Designing a minibinder against isopropylmalate synthase from Bacillales

Target sequence: MNQMELVRFFMSASDADIQRFMRKKTGIELSLQEIQQLRPLLAGANMSWLLSGVPKDVLKRVDKVIGKEKRKQLMNLLN

Starting binder: MTIFEELSLMINRVKDEGLAEYFRKALTIRKKRLENAEKNGDSDETIYQIKMTIVYLKIMLYAALSN

Predicted starting complex, target first:
Amino acid sequence: MNQMELVRFFMSASDADIQRFMRKKTGIELSLQEIQQLRPLLAGANMSWLLSGVPKDVLKRVDKVIGKEKRKQLMNLLN
Amino acid sequence: MTIFEELSLMINRVKDEGLAEYFRKALTIRKKRLENAEKNGDSDETIYQIKMTIVYLKIMLYAALSN
């Protein structure tokens, strides 16, 4: 039952819980609408993302949702 | 084999070593790949994909540590 628990967290948590998680852990403010649009992209997540990286088509969809400013904020996680 | 079966097998293996430990090892590998890609002058698109994969892994690591 603990298999895929991380995917379950993102798929089963409320939008507000995800918003709070992201703000607390990354400092990034995602709107509830952005979270609603990002959830379907996680539904396609699988172990190949760990091995081959996030697919380019998924990244393009994420960019359309969050925009250039939040993309820059995400880059702070590299540090 | 289906994607779900593949994922289940890998998650079962990772449970023995710790899920957070798996993500930390993956992050080390991807950070090294980023260093090499930047040194080699790889395309902006390639560098962006590596960077966003690191971001994804960090978020997954944060979630793993919060469970």

All structures and outcomes here are a model's predictions, and none has been tested by experiment.

Step 1. The starting binder is the first baseline, and the edit is Y48K. In helix 3, binder Y48 lies against target L59, D63 and R71 and hydrogen-bonds to D63. The edit is predicted to be very harmful and is dropped. The model finds no convincing placement for the variant. Lysine could pair with D63, but it probably covers L59 less well than a ring and brings positive charge near R71.

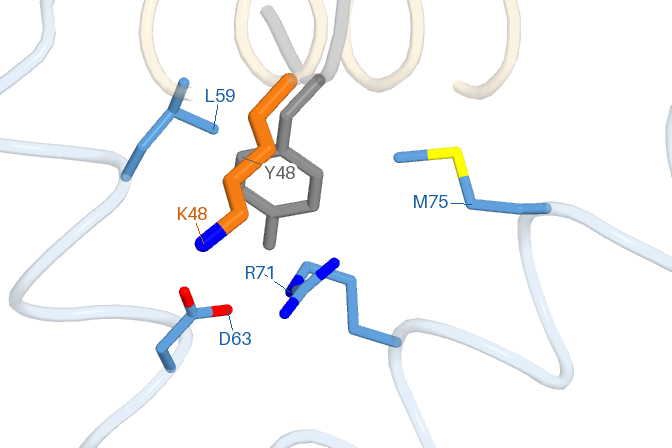
Y48K beside target L59, D63, R71 and M75, with the old side chain gray, the new one orange and target residues blue. These views use one predicted model apiece and draw its polar contacts as dashes; the text goes by what most predictions agree on, which may be fewer bonds.

Step 2. In T2S+R30Q, binder T2 has no lasting target contact, while R30, in helix 2, hydrogen-bonds to the backbone of target L50 and L51. The pair is expected to help and becomes the baseline. S2 remains free of the target, Q30 keeps the bond to L50, and binder R33 gains one to the backbone of target S52. Glutamine may suffice because backbone bonding needs no charge, though neither edit is tested alone.

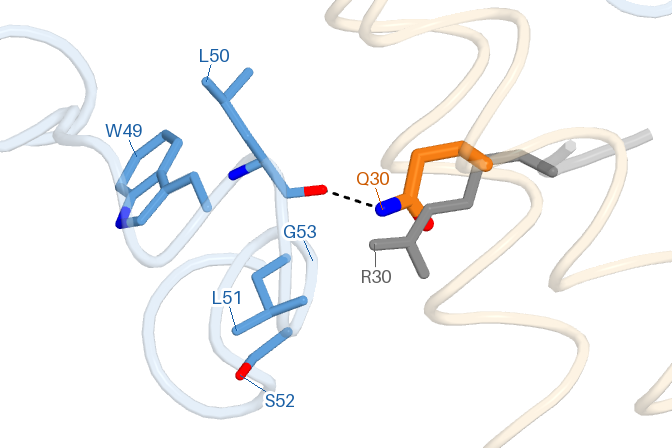
R30Q with target W49, L50, L51, S52 and G53.

Step 3. Next comes F23L+E45K+Y56E. Binder F23 touches target L6, E45 touches target K56, and Y56 rests on target W49 and V54. By the model, this variant is far less likely to bind, and it is set aside. Its position on the target is uncertain. Each edit could contribute: L23 offers less surface, K45 faces another lysine, and E56 puts a charge in a hydrophobic patch.

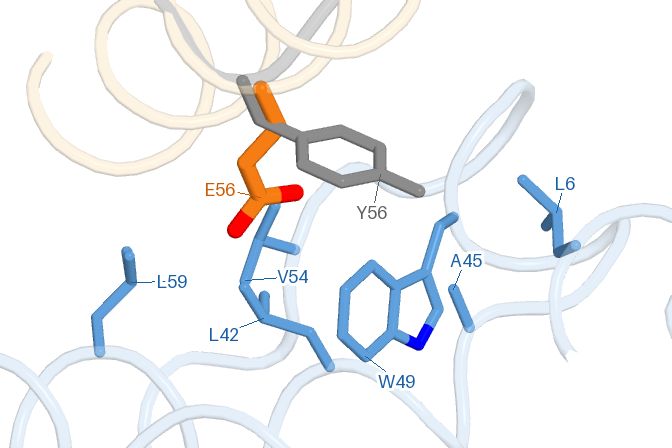
Y56E laid onto the earlier design's pose, with target L6, L42, A45, W49, V54 and L59.

Step 4. The edits are K25R+L61I+Y62L. Binder K25 and L61 make no steady target contact, and Y62, late in helix 3, meets target F21 and K25. The result is expected to be a stronger binder, so all three carry forward. R25 and I61 still lack steady contacts, and L62 keeps only target K25. Elsewhere, binder F23 regains target L50, and L7 trades target L51 for M47. These small shifts do not clearly explain the gain.

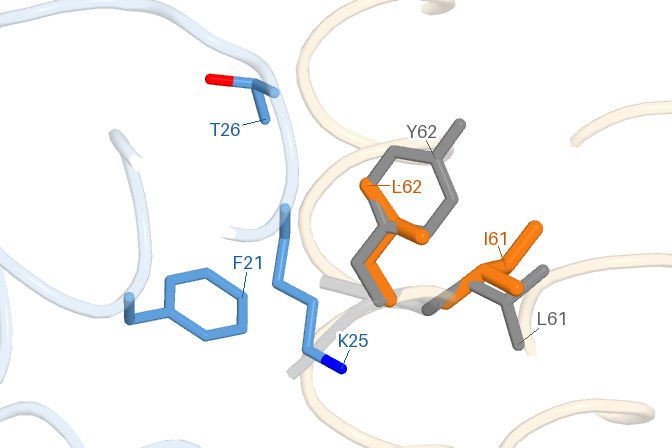
Y62L and L61I near target F21, K25 and T26.

Step 5. V55D+A63S changes two small nonpolar residues in helix 3. Binder V55 sits among target L74, M75 and L78, and A63 against target L6, F10 and F21. The pair is expected to hurt badly and is not kept. No reliable complex emerges. Both edits put polar groups into oily surroundings, and burying aspartate's charge is probably the more costly, though the effects are not separated.

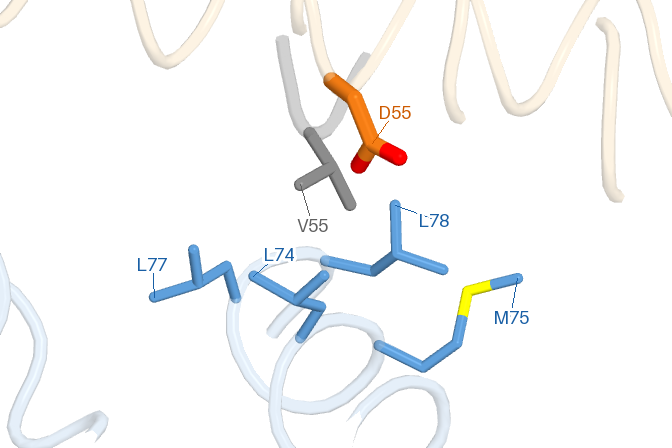
V55D laid onto the earlier design's pose, with target L74, M75, L77 and L78.

Step 6. Q49P+M52F also falls in helix 3. Binder Q49 hydrogen-bonds to the backbone of target S52 and V54 and touches G53, K56 and L59, while M52 contacts target L59 and M75. A much weaker binder is expected, and the baseline stands. The model cannot settle on a pose. Proline cannot make glutamine's side-chain hydrogen bonds and tends to disrupt helices, and phenylalanine may crowd its site.

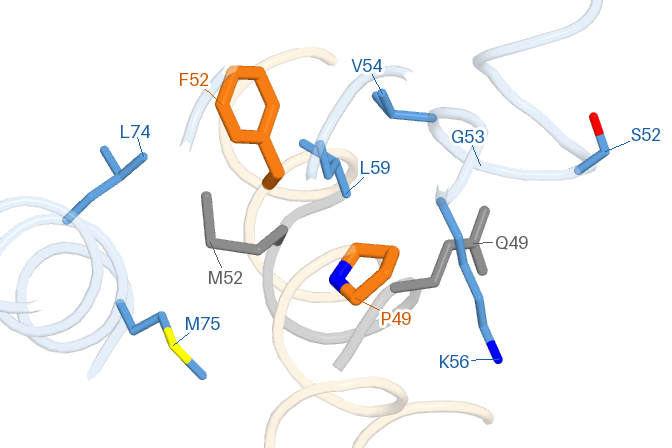
Q49P and M52F with target S52, G53, V54, K56, L59, L74 and M75.

Step 7. Now M52F is made alone, replacing the binder methionine that meets target L59 and M75. It is predicted to be harmful and is discarded. F52 keeps those partners and adds target V54 and V62, but binder K51 loses target M75, M60 loses target F10, and L7 loses target M47. A rigid ring probably disturbs a fit that flexible methionine allows. The milder loss suggests that Q49P added damage in step 6.

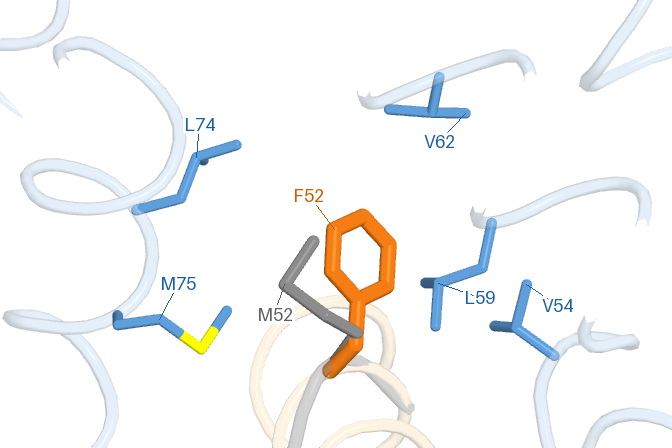
M52F among target V54, L59, V62, L74 and M75.

Step 8. In L19G+Q49K+K51Q, binder L19 of helix 2 touches target M1, N2 and L6. Q49 bonds to the backbone of target S52 and V54, and K51 lies along target M75 and L78. Binding becomes far less likely, by the model, so the edits are dropped. No trustworthy pose is found. Glycine removes a hydrophobic side chain and may loosen the helix, while K49 could repel target K56, but the blame cannot be divided.

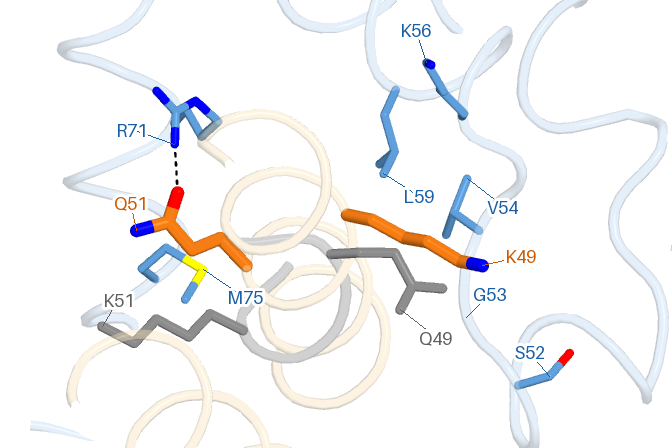
Q49K and K51Q with target S52, G53, V54, K56, L59, R71 and M75.

Step 9. A26S+M52F alters binder A26, which touches target L50 from helix 2, and M52, next to target L59 and M75. The combination is expected to hurt, leaving the baseline unchanged. S26 stays against L50 and adds a hydrogen bond to its backbone. F52 again reaches target V54 and V62, and binder K51 again loses target M75. The extra bond apparently does not offset the ring's cost.

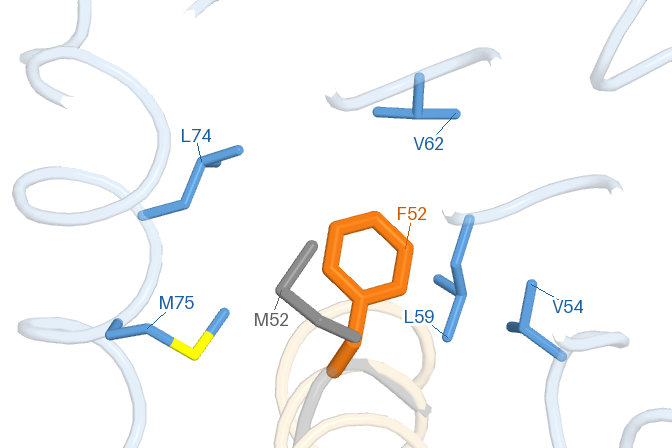
M52F with target V54, L59, V62, L74 and M75.

Step 10. The edits are I11H+K58E. Binder I11, in helix 1, only grazes target M47, and K58 hydrogen-bonds to the backbone of target L77 and L78. The pair is predicted to be very harmful and is rejected. The binder shifts: H11 brushes target M1, and E58 meets target F21 and forms a salt bridge with target K25. Lysine probably suits the backbone carbonyls at the end of the target's last helix, to which glutamate cannot donate hydrogen bonds. I11H may also disturb the binder's own packing.

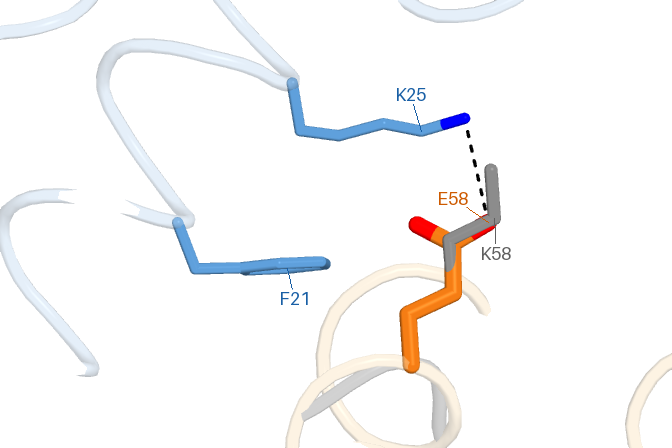
K58E with target F21 and K25, the old binder laid onto the new pose.

Step 11. Y22F removes a hydroxyl from helix 2, where binder Y22 touches target Q3 and L50. This variant is expected to be a much stronger binder and becomes the baseline. F22 leaves Q3 and nestles against target M47, L50 and L51. Binder I3 gains target L78, D16 gains target N2, and L19 picks up target Q3. Without its polar tip, the ring can probably settle more fully into the hydrophobic patch.

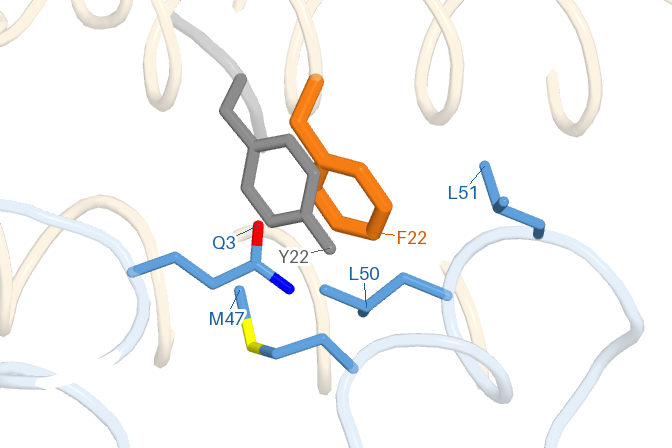
Y22F with target Q3, M47, L50 and L51.

Step 12. D16N neutralizes a binder loop residue that touches target M1 and N2. The edit is expected to hurt greatly and is not kept. N16 has no steady target contact, binder F22 and R25 lose target L51, and I3 loses target L78. Aspartate may be drawn to the target's positive amino terminus or may steady the binder's loop, but the contacts establish neither explanation.

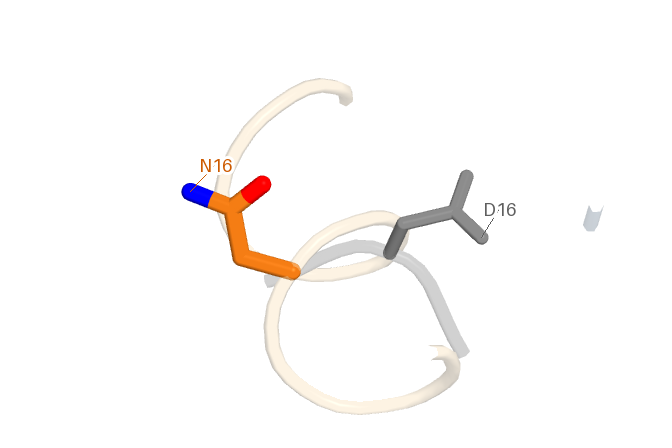
D16N, with the old binder laid onto the new pose and no target residue close enough to draw.

Step 13. In L19T+T46W+L62W, binder L19 contacts target N2, Q3 and L6, T46 hydrogen-bonds to target K56, and L62 touches target K25. The model rates the variant far less likely to bind, and the baseline holds. T19 keeps Q3 and bonds to the backbone of target M1, but leaves L6. W46 merely skims target S52, while W62 spreads over target F21, K25, T26 and L77. That broader coverage may not repay the lost L6 contact and K56 bond.

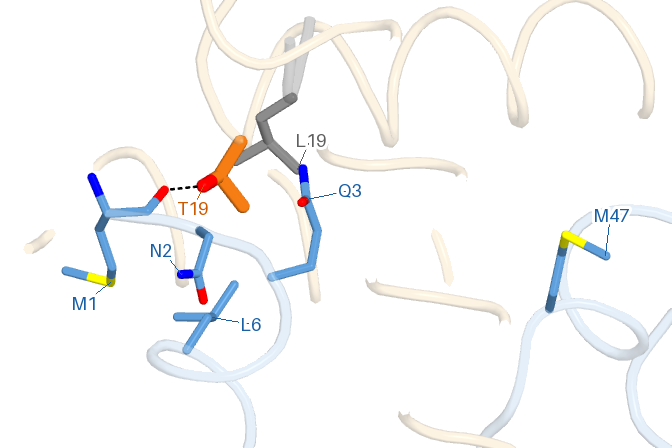
L19T with target M1, N2, Q3, L6 and M47.

Step 14. K51Q is made alone, at the binder lysine lying along target M75 and L78. It is predicted to be harmless, with no clear gain, so the baseline keeps lysine. Q51 has the same partners, and binder Y48 adds a hydrogen bond to target R71. The side chain's carbon stretch probably matters more than its charge. This points toward L19G or Q49K as the trouble in step 8.

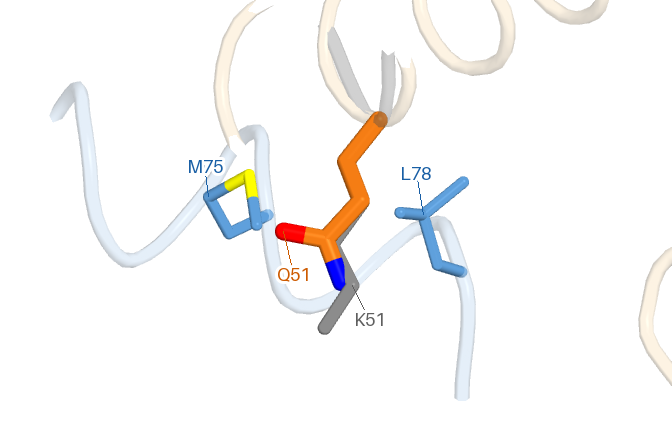
K51Q beside target M75 and L78.

Step 15. F22W+F23H+E45D changes binder F22, against target M47, L50 and L51; F23, against M47; and E45, which touches target K56 and salt-bridges to target K60. A far weaker binder is expected, and the edits are discarded. W22 trades L51 for target N2, H23 turns to target Q3 and L6, and the shorter D45 pairs with K56 instead of K60. The larger ring and polar histidine may both fit the M47 patch poorly, though no edit is isolated.

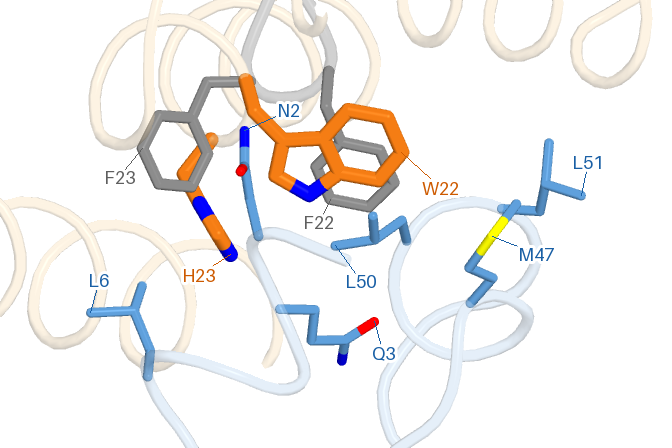
F22W and F23H with target N2, Q3, L6, M47, L50 and L51.

Step 16. F22L+A26R replaces binder F22, on target M47, L50 and L51, and the nearby A26, on L50. The pair is predicted to be very harmful and is dropped. L22 has no lasting target contact, while R26 touches L50 and L51 and bonds to the L50 backbone. Leucine may lack the ring's reach, or the bulky arginine may displace it.

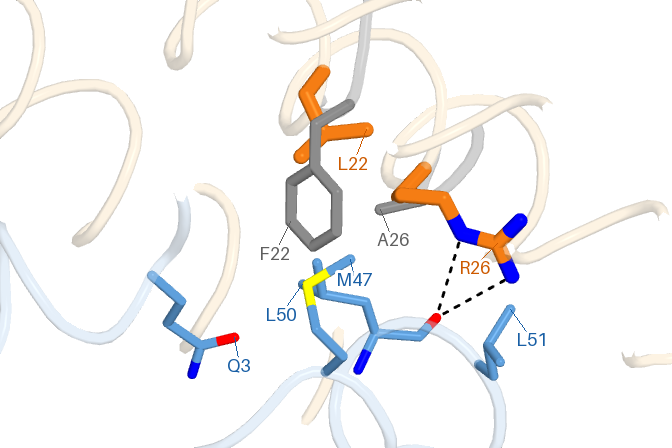
F22L and A26R with target Q3, M47, L50 and L51.

The best design is the baseline from step 11, carrying T2S+Y22F+K25R+R30Q+L61I+Y62L. It has a confidently modelled interface and is expected to bind much more strongly than the starting design.

Final binder: MSIFEELSLMINRVKDEGLAEFFRRALTIQKKRLENAEKNGDSDETIYQIKMTIVYLKIMILAALSN

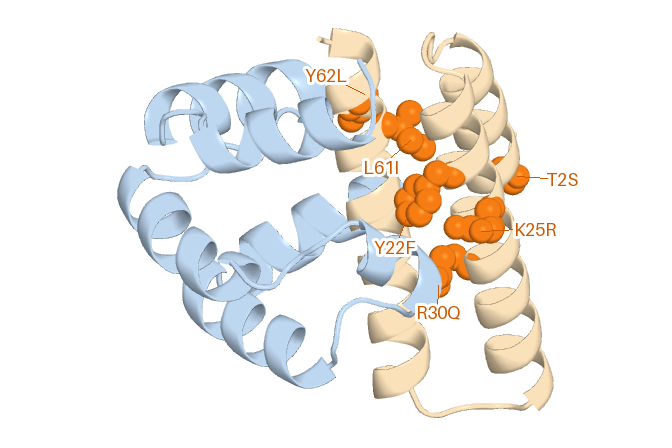
The final complex, with the target pale blue, the binder pale orange and side chains that differ from the start as orange spheres.

The predictions favor a closely fitted hydrophobic interface. In binder helix 2, phenylalanine at 22 is the clearest gain, covering target M47, L50 and L51, while L19 covers target L6. In helix 3, they favor flexible methionine at 52 against target L59 and M75, and tyrosine at 48 beside target D63 and R71. Binder V55 on target L74 and L78, Y56 on target W49 and V54, and A63 on target F10 and F21 appear to need their hydrophobic character, although they were changed only in combinations.

Around this core, the predictions favor aspartate at binder position 16, near the start of the target chain. They also support keeping the binder's backbone-bonding side chains: Q30 for target L50 and L51, Q49 for target V54, and K58 for target L77. Binder position 51 tolerates lysine or glutamine. They argue against charges in the hydrophobic patches, positive residues beside target K56 or R71, proline or glycine within the helices, and extra bulk that gains local contacts while disturbing the fit elsewhere.